# Mutational analysis of a nanobody against protein rep from *Escherichia coli*

The target was protein rep from *Escherichia coli*, studied as the chain below, which may be one domain of the full protein.

Target sequence: LAENPTARWLFLTLTVKNPPVGELRETLKQMNAAWERLTNRKEFAPVLGWLRSTEITYGNVLGGCHPHFHVVLWVPSSWF

The site combined a strand surface with a loop at the start of the chain. The strands presented aromatic and nonpolar side chains, chiefly Trp9, Phe11, Trp50, Leu51 and Trp74, with the more polar Glu55, His68 and His70 to one side. The loop, Leu1 to Asn4, offered exposed backbone and the acidic side chain of Glu3.

The binder was a nanobody, a single antibody domain that reads its target mainly through three loops, CDR1, CDR2 and CDR3. Residues were numbered sequentially along each chain, not by an antibody scheme.

Starting binder sequence: QVQLVESGGGLVQPGGSLRLSCAASGFTSDDYVMAWFRQAPGKEREGVSWLRWSDGSPTYVDSVKDRFTISRHNANNTVYLQMNMLKPEDTAIYYCAAIVPDYRRRPGGLLVYWGQGTQVTVSS

Predicted complex (target, then binder):
Amino acid sequence: LAENPTARWLFLTLTVKNPPVGELRETLKQMNAAWERLTNRKEFAPVLGWLRSTEITYGNVLGGCHPHFHVVLWVPSSWF
Amino acid sequence: QVQLVESGGGLVQPGGSLRLSCAASGFTSDDYVMAWFRQAPGKEREGVSWLRWSDGSPTYVDSVKDRFTISRHNANNTVYLQMNMLKPEDTAIYYCAAIVPDYRRRPGGLLVYWGQGTQVTVSS
């Protein structure tokens, strides 16, 4: 039986322009702050729950990295 | 109560393949997401792949896309992670996870249930 047909799972990937490796910590700090601002917006209030995971990949050449947030969200169907 | 048991880890050479299994029990609905996470020594646990149980929709992190496949067997509530073209960077303890709504704390919460983990080592 369906438990709650009025809500659905949504998957998001969030990324930024690739920083040099030496700037990764500051870039992650800025990404975390941006996420906090997003979750504090009134438009985010209907989100019923979320889980965020960080992925960092590196290029072939020193000085490049690719930070990502992967987010699983539980949201009401009316959000669409 | 939700229980998760992983299996299928082991030692494999670069370029090799492994198939991880996660036997799940204790769910009362299909409103959940099954996931694989991994944790390498000295690093934070990170997501690898997610599967929405209701329709089987998969999602992958970029580092494993095209190499790993998450799948399911509905009748026995088992989730698989087929891992191909393995690299030393894939070495980690792999955890099965179930992400469910916390109906007691709506809105606001998800519950995450974790398995015990299974070691995957990619080394020549």
């Amino acid at each position: 039986l369906a438990e709650n047909p009025t809500a659905r799972w949504l998957f998001l990937t969030l990324t930024v322009k690739n920083p040099p490796v030496g700037e990764l910590r500051e870039t992650l700090k800025q990404m975390n702050a941006a996420w906090e601002r997003l979750t504090n917006r009134k438009e985010f209030a209907p989100v019923l729950g979320w889980l965020r995971s960080t992925e960092i990949t590196y290029g072939n050449v020193l000085g490049g990295c690719h930070p990502h947030f992967h987010v699983v969200l539980w949201v009401p169907s009316s959000w669409f | 109560q939700v229980q998760l048991v992983e299996s299928g880890g082991g030692l494999v050479q670069p370029g090799g393949s492994l198939r991880l299994s996660c036997a799940a029990s204790g769910f009362t609905s299909d409103d959940y997401v099954m996931a694989w996470f991994r944790q390498a020594p000295g690093k934070e646990r990170e997501g690898v792949s997610w599967l929405r149980w209701s329709d089987g929709s998969p999602t992958y992190v970029d580092s494993v896309k095209d190499r790993f496949t998450i799948s399911r067997h509905n009748a026995n509530n088992t989730v698989y992670l087929q891992m191909n073209m393995l690299k030393p960077e894939d070495t980690a303890i792999y955890y099965c996870a179930a992400i469910v709504p916390d109906y007691r704390r709506r809105p606001g919460g998800l519950l995450v249930y974790w398995g015990q983990g299974t070691q995957v080592t990619v080394s020549s």

In the starting model, CDR3 supplied Ile99, Pro101 and Leu110 to the tryptophan-rich surface, while the backbone of Gly108 and Gly109 paired with that of target Leu48. In CDR2, Trp50 and Arg52 covered Phe11 and Trp9. CDR1 approached Glu3, and framework residues Asp62 and Ser63 bonded to Glu55. All structures and binding effects described here were computed, not measured, and should be read as predictions.

## 1. Thr59 to Ser

Carrying Thr59 to Ser, the binder was predicted to form an interaction with the target that roughly matched that of the running best, here the starting design, which was therefore retained. Residue 59 lay at the end of CDR2, where threonine rested against target Phe11. Serine kept that contact. The two side chains share a hydroxyl and differ by one methyl group, so the change was probably too small to matter.

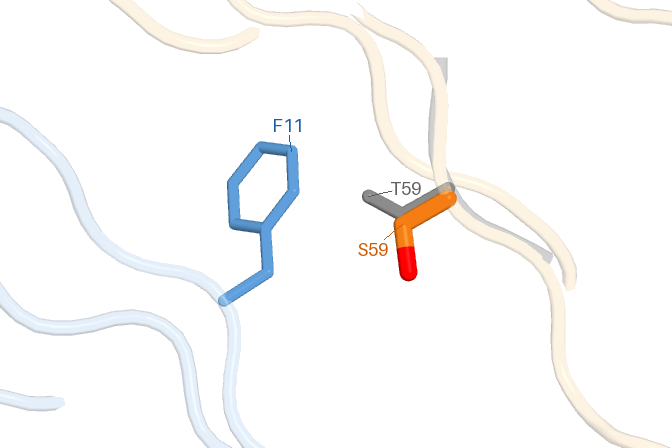
Close-up of Thr59 to Ser beside target Phe11, with the old side chain in gray, the new one in orange and the target's residues in blue. The close-ups each come from a single predicted structure, whose polar contacts are dashed; only those that persist from model to model count as bonds in the text.

## 2. Arg52 to Met, Ile99 to Val, Tyr103 to Trp and Val112 to Ile

Consider Arg52 to Met in CDR2 combined with Ile99 to Val, Tyr103 to Trp and Val112 to Ile in CDR3, a set expected to worsen binding. The starting design remained the running best. Before the change, Arg52 lay against target Trp9 and its side chain bonded to that residue's backbone, while Ile99 sat on Trp9 and Leu51. Tyr103 and Val112 made only marginal contact. None of the four new side chains could be placed reliably. Methionine cannot replace arginine's hydrogen bond, which may have contributed, but the mutations were not separated.

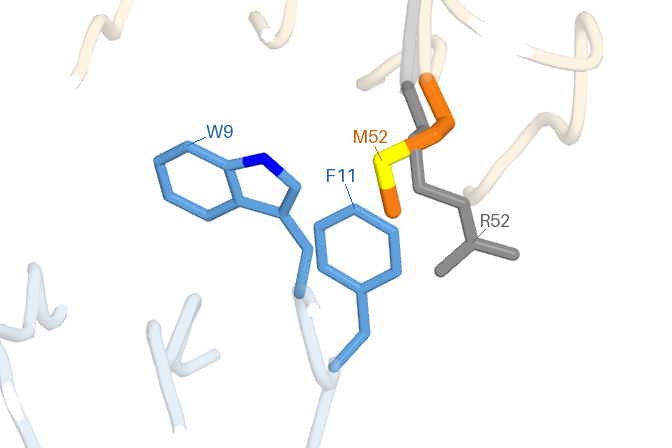
Close-up of Arg52 to Met near target Trp9 and Phe11.

## 3. Leu110 to Tyr

The interaction between the target and the Leu110 to Tyr variant was predicted to suffer, and the starting design was kept. Leu110 sat late in CDR3, against target Trp9, Gly49 and Trp50. The model gave no dependable position for tyrosine, so its replacement contacts could not be read. A plausible reason is that the larger, more polar side chain did not fit where leucine had been enclosed by nonpolar surface.

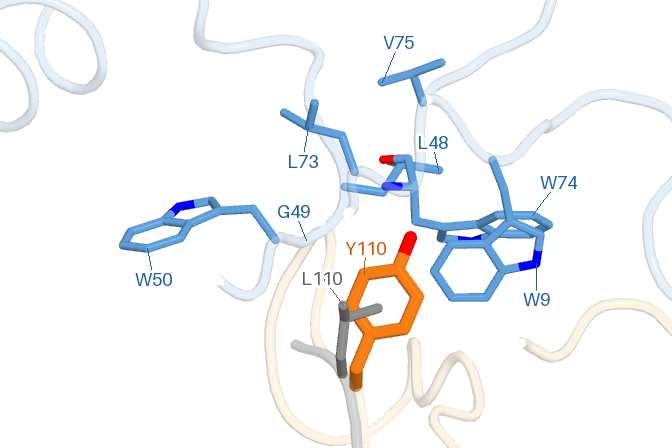
Close-up of Leu110 to Tyr, laid onto the earlier design's pose, with target Trp9, Leu48, Gly49, Trp50, Leu73, Trp74 and Val75.

## 4. Asp30 to Lys

Against the target, the Asp30 to Lys form was predicted to perform better than the running best, and it became the new one. Residue 30 lay in CDR1, and neither aspartate nor lysine held a steady contact with the target. Elsewhere, Val112 gained a contact with Leu51, while Trp50 lost Val72 and Asp62 lost its hydrogen bond to His68. These mixed shifts do not explain the gain. Charge might: the mutation replaced a negative group with a positive one in a loop that approached the acidic Glu3.

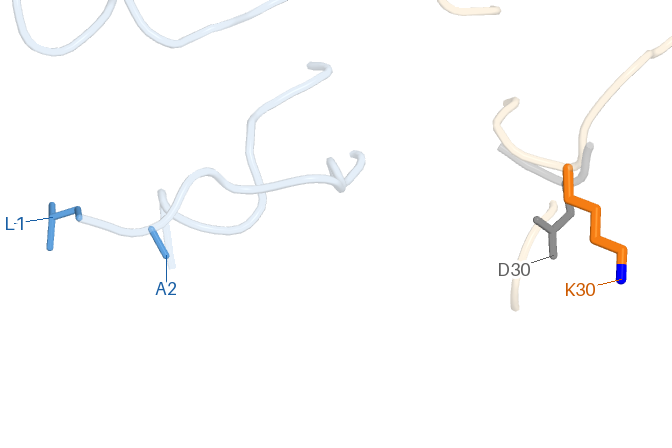
Close-up of Asp30 to Lys near target Leu1 and Ala2.

## 5. Leu110 to Tyr, in the Lys30 background

Carrying Leu110 to Tyr, now alongside Lys30, the binder was predicted to form an interaction with the target that was far weaker than that of the running best. The Lys30 design was retained. Leucine again rested on target Trp9, Gly49 and Trp50, and tyrosine again lacked a trustworthy placement. The repeated loss in a second background was consistent with a site that accommodates leucine better than a bulkier aromatic residue bearing a hydroxyl.

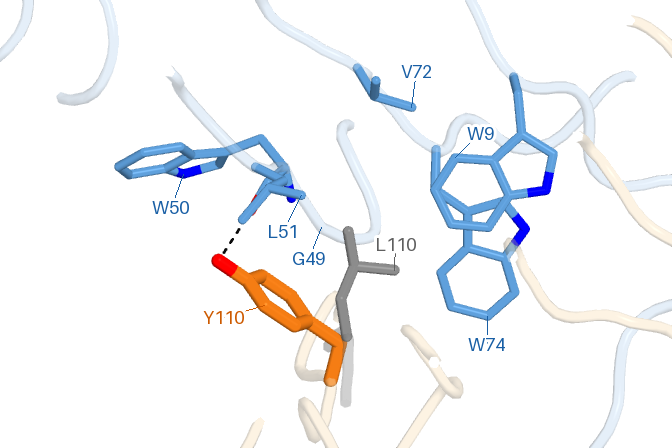
Close-up of Leu110 to Tyr in the Lys30 background, with target Trp9, Gly49, Trp50, Leu51, Val72 and Trp74.

## 6. Arg52 to Gln

Consider Arg52 to Gln, which was expected to improve binding by a large margin; it was carried forward with Lys30. In CDR2, arginine had both lain against target Trp9 and bonded to its backbone. Glutamine kept the first contact but lost the second. In CDR1, the backbone of Lys30 gained a hydrogen bond with that of target Ala2. The loss at residue 52 itself does not account for so large a gain. Possibly a shorter, uncharged but still polar side chain suited the face of Trp9 better than a full positive charge.

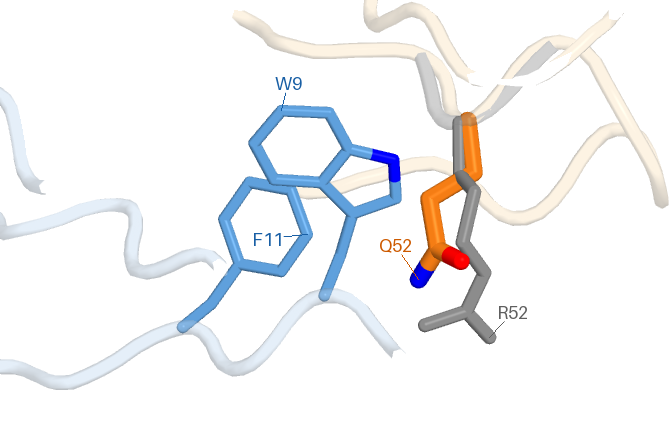
Close-up of Arg52 to Gln near target Trp9 and Phe11.

## 7. Leu110 to Val

The interaction between the target and the Leu110 to Val variant was predicted to suffer badly, and the mutation was not kept. In the current design, Leu110 touched target Trp9, Gly49, Trp50 and Trp74. Valine retained only Trp9 and Gly49. Contacts in CDR1 also disappeared, including those of Lys30 with Leu1 and Ala2 and that of Asp31 with Glu3. Valine is nonpolar like leucine but shorter, so it probably left part of the tryptophan surface uncovered.

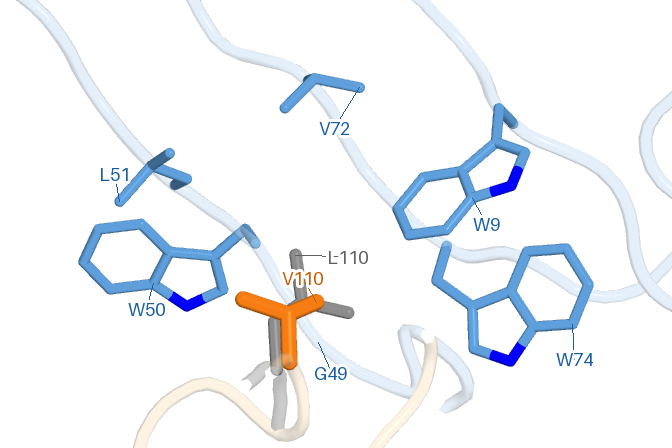
Close-up of Leu110 to Val with target Trp9, Gly49, Trp50, Leu51, Val72 and Trp74.

## 8. Pro101 to Lys

Against the target, the Pro101 to Lys form was predicted to perform far worse than the running best, which stayed unchanged. Pro101, in CDR3, rested against both Trp9 and Trp74 of the target. Lysine could not be positioned with any confidence. Proline is compact and nonpolar, whereas lysine is long and charged, and burying that charge between two tryptophans would likely be costly.

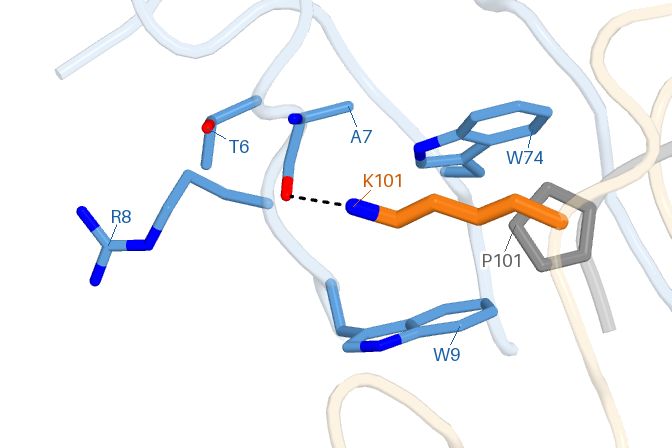
Close-up of Pro101 to Lys with target Thr6, Ala7, Arg8, Trp9 and Trp74.

## 9. Asp31 to Ile

Carrying Asp31 to Ile, the binder was predicted to form an interaction with the target that was much weaker than that of the running best, so aspartate was retained. In CDR1, Asp31 touched Glu3, Asn4 and Trp74, and its side chain bonded to the backbone of Asn4. It also lay close to the like charge of Glu3, an apparent drawback. Removing that repulsion did not help overall. Isoleucine had no clear modelled position and cannot form a side-chain hydrogen bond, which probably outweighed any relief.

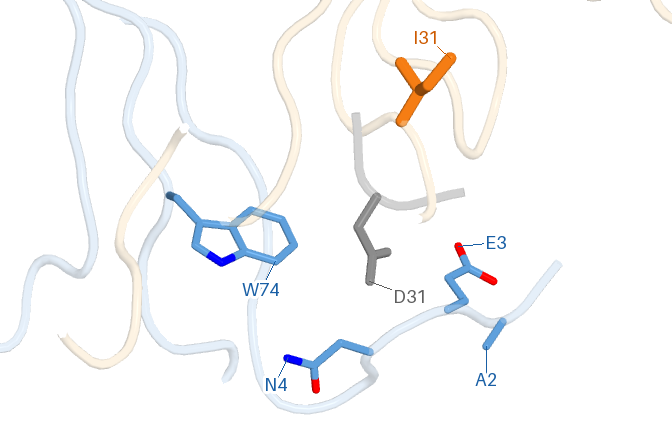
Close-up of Asp31 to Ile, laid onto the earlier design's pose, with target Ala2, Glu3, Asn4 and Trp74.

## 10. Lys30 to Thr

Consider Lys30 to Thr, which was expected to worsen binding and was not adopted. By this stage, Lys30 in CDR1 lay along target Leu1, and its backbone bonded with that of Ala2. Threonine held neither contact steadily. It is shorter than lysine and uncharged, so it probably reached Leu1 less well and gave up the positive charge near Glu3.

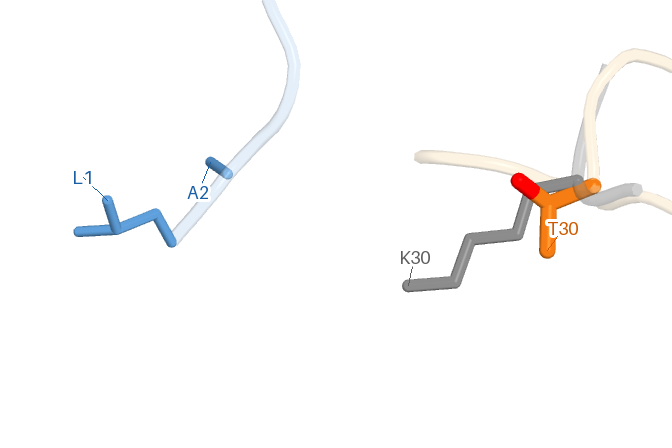
Close-up of Lys30 to Thr near target Leu1 and Ala2.

## 11. Phe27 to Tyr

The interaction between the target and the Phe27 to Tyr variant was predicted to suffer, and phenylalanine was kept. Residue 27, at the start of CDR1, had only grazed target Leu1, and tyrosine made no steady contact. The larger changes were nearby: Lys30 lost Leu1 and its backbone bond with Ala2, and Asp31 lost its contact with Asn4. A regained hydrogen bond from Asp62 to His68 did not compensate. The added hydroxyl may have disturbed the loop, though the contacts show only the losses and not their cause.

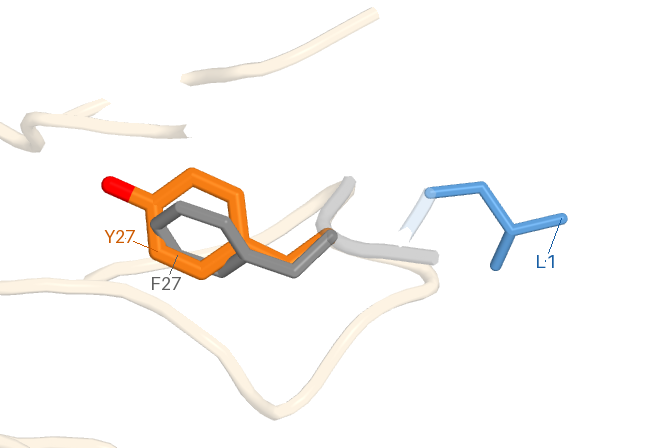
Close-up of Phe27 to Tyr near target Leu1.

## 12. Thr28 to Gln, Tyr32 to His, Val33 to Thr and Gly108 to Asp

Against the target, the form combining Thr28 to Gln, Tyr32 to His and Val33 to Thr in CDR1 with Gly108 to Asp in CDR3 was predicted to perform far worse than the running best. None of the four was retained. Val33 had been the firmest contact among them, lying on target Trp9 and Phe11; the others touched the target only lightly. No new side chain had a reliable placement. The more polar threonine may have suited the aromatic pair less well than valine, but the joint result cannot be assigned to any one mutation.

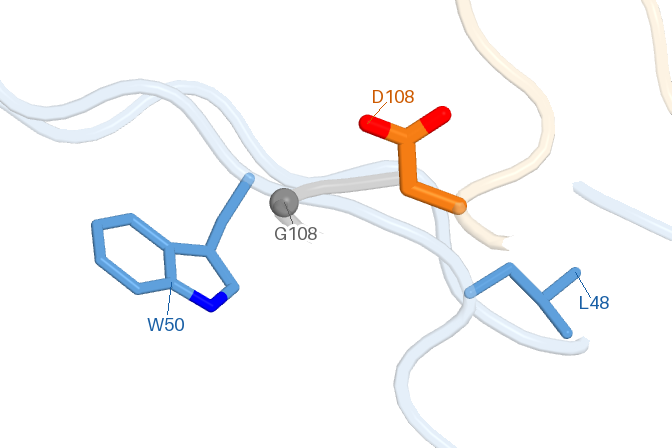
Close-up of Gly108 to Asp, laid onto the earlier design's pose, with target Leu48 and Trp50.

## 13. Gly108 to His

Carrying Gly108 to His, the binder was predicted to form an interaction with the target about equal to that of the running best, which was left as it was. Glycine, in CDR3, had made slight contact with target Gly49 and Trp50. Histidine lay more firmly against Trp50, presumably through its aromatic ring. The added contact brought no predicted advantage, and the contacts do not reveal what offset it.

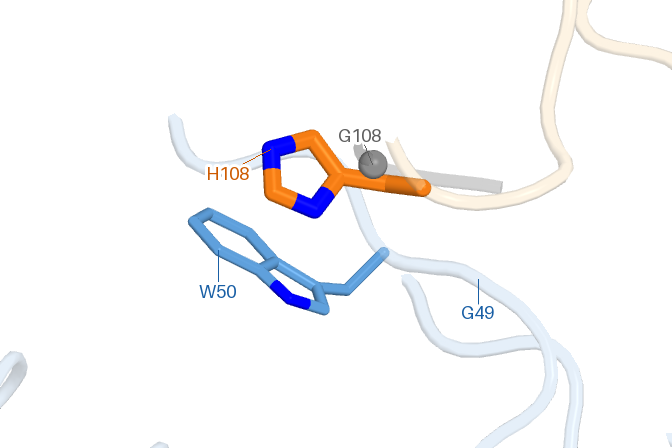
Close-up of Gly108 to His with target Gly49 and Trp50.

## 14. Gln52 to Phe

Consider Gln52 to Phe, which was expected to worsen binding severely, leaving glutamine in place. In CDR2, Gln52 rested on target Trp9. Phenylalanine kept that contact and added Phe11, so the contact pattern alone would have suggested a gain. The position may instead have favored a slimmer, polar side chain over a bulky aromatic one.

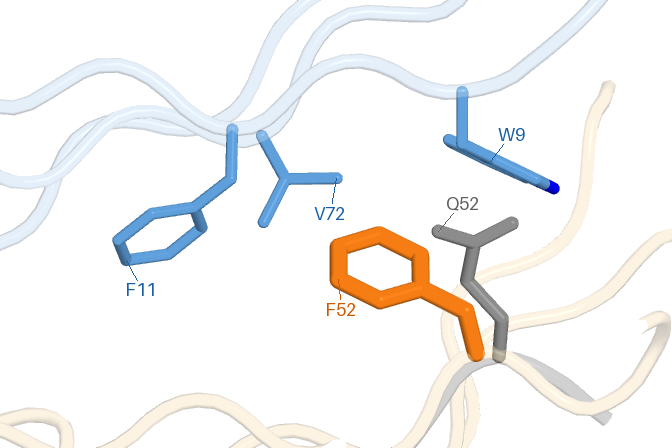
Close-up of Gln52 to Phe with target Trp9, Phe11 and Val72.

## 15. Ser29 to Thr, Tyr32 to Val, Arg106 to Pro and Leu111 to Lys

The interaction between the target and the variant combining Ser29 to Thr and Tyr32 to Val in CDR1 with Arg106 to Pro and Leu111 to Lys in CDR3 was predicted to benefit, and all four mutations were carried forward. Ser29 had only skimmed Leu1 and Ala2, whereas the side chain of Thr29 bonded to the backbone of Ala2. Val32, like Tyr32, made slight contact with Trp9, and residues 106 and 111 had no steady contact before or after. The backbone of Thr28 also bonded with that of Ala2, Asp62 bonded to His68, and Tyr103 bonded to Trp74; Asp31 lost Asn4 as a packing partner. The added polar contacts may have helped, but the four mutations were not tested apart.

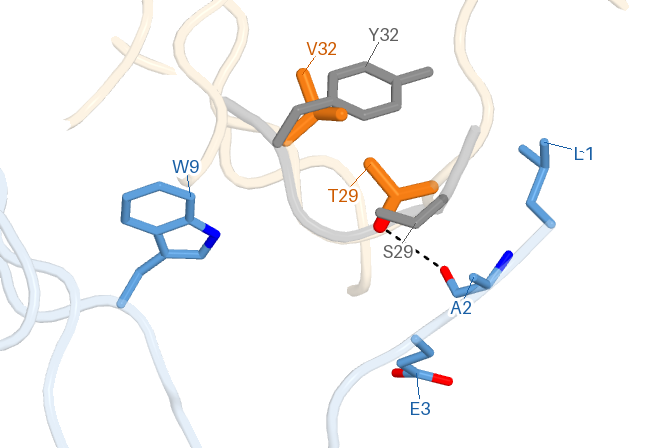
Close-up of Ser29 to Thr and Tyr32 to Val with target Leu1, Ala2, Glu3 and Trp9.

## 16. Ile99 to Trp

Against the target, the Ile99 to Trp form was predicted to perform far worse than the running best, and isoleucine was retained. Ile99, early in CDR3, sat against target Trp9 and Leu51. Tryptophan had no dependable placement. Both side chains are largely nonpolar, so size is the likelier difficulty: the space filled by isoleucine may not have admitted a double ring.

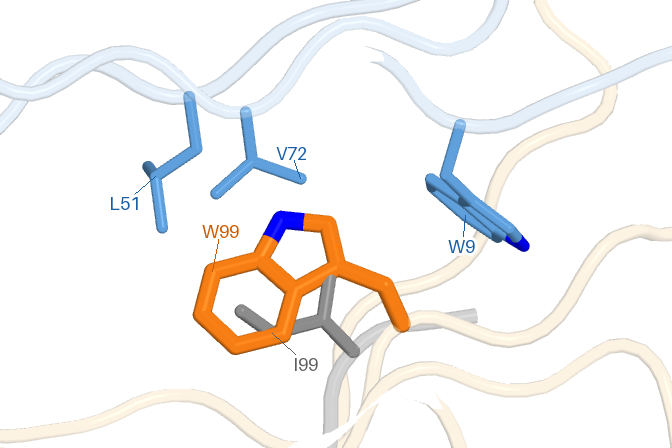
Close-up of Ile99 to Trp with target Trp9, Leu51 and Val72.

## 17. Thr29 to Gly, Asp31 to Glu, Gly109 to Tyr and Leu110 to Tyr

Carrying Thr29 to Gly and Asp31 to Glu in CDR1 with Gly109 to Tyr and Leu110 to Tyr in CDR3, the binder was predicted to form an interaction with the target that was far weaker than that of the running best. The set was rejected. It altered two side chains that bonded to target backbone, Thr29 at Ala2 and Asp31 at Asn4, as well as Gly109, whose backbone paired with Leu48, and Leu110 on the tryptophan surface. None of the replacements was reliably placed. Leu110 to Tyr had been unfavorable alone in two earlier backgrounds and may have contributed here, but the shares of the other three remain unknown.

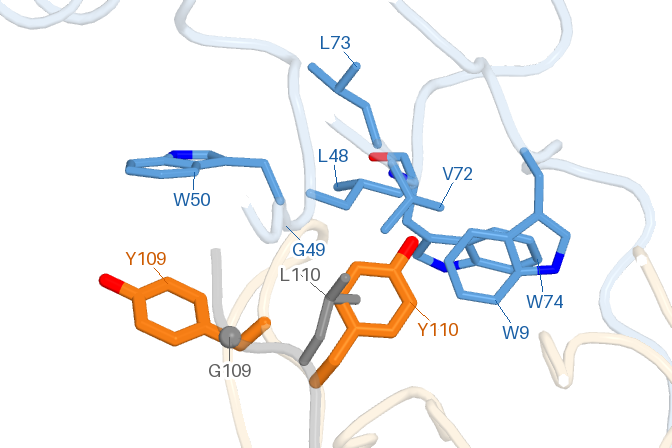
Close-up of Leu110 to Tyr and Gly109 to Tyr, laid onto the earlier design's pose, with target Trp9, Leu48, Gly49, Trp50, Val72, Leu73 and Trp74.

## The final design and what the target favors

The best design overall was the one carrying Ser29 to Thr, Asp30 to Lys, Tyr32 to Val, Arg52 to Gln, Arg106 to Pro and Leu111 to Lys. It was predicted to bind far better than the starting design.

Final binder sequence: QVQLVESGGGLVQPGGSLRLSCAASGFTTKDVVMAWFRQAPGKEREGVSWLQWSDGSPTYVDSVKDRFTISRHNANNTVYLQMNMLKPEDTAIYYCAAIVPDYRRPPGGLKVYWGQGTQVTVSS

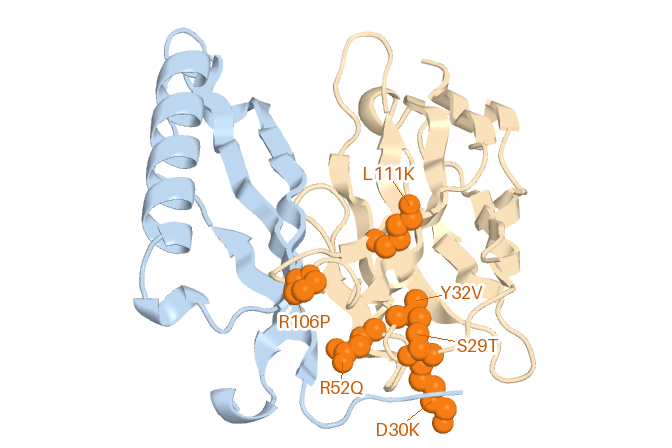
The whole final complex, with the target in pale blue, the binder in pale orange and the side chains that differ from the start shown as orange spheres.

For the tryptophan-rich strands, the predictions favor compact, nonpolar CDR3 side chains of particular sizes. Leucine at 110 was preferred to both valine and tyrosine, isoleucine at 99 to tryptophan, and proline at 101 to lysine. Extra bulk at 99 or 110 and a charge at 101 are therefore best avoided. Val33 also covers Trp9 and Phe11, but its replacement was tested only within a group.

At the target's first residues, the predictions favor a polar CDR1. Lysine at 30 outperformed both aspartate and threonine, and aspartate at 31 outperformed isoleucine despite its closeness to Glu3. Threonine at 29 bonds to the backbone of Ala2, but its own benefit was never isolated. Phe27 is better left alone, although it scarcely meets the target itself.

In CDR2, the predictions favor glutamine at 52 over arginine and phenylalanine, a reminder that more contacts need not mean stronger predicted binding. Position 59 tolerates serine or threonine, and position 108 tolerates glycine or histidine. The backbone bonds of Gly47, Asp62, Ser63 and Gly109 complete the interface. The first three were never mutated, and Gly109 was changed only within an unfavorable group, so keeping them is a cautious choice rather than a tested rule.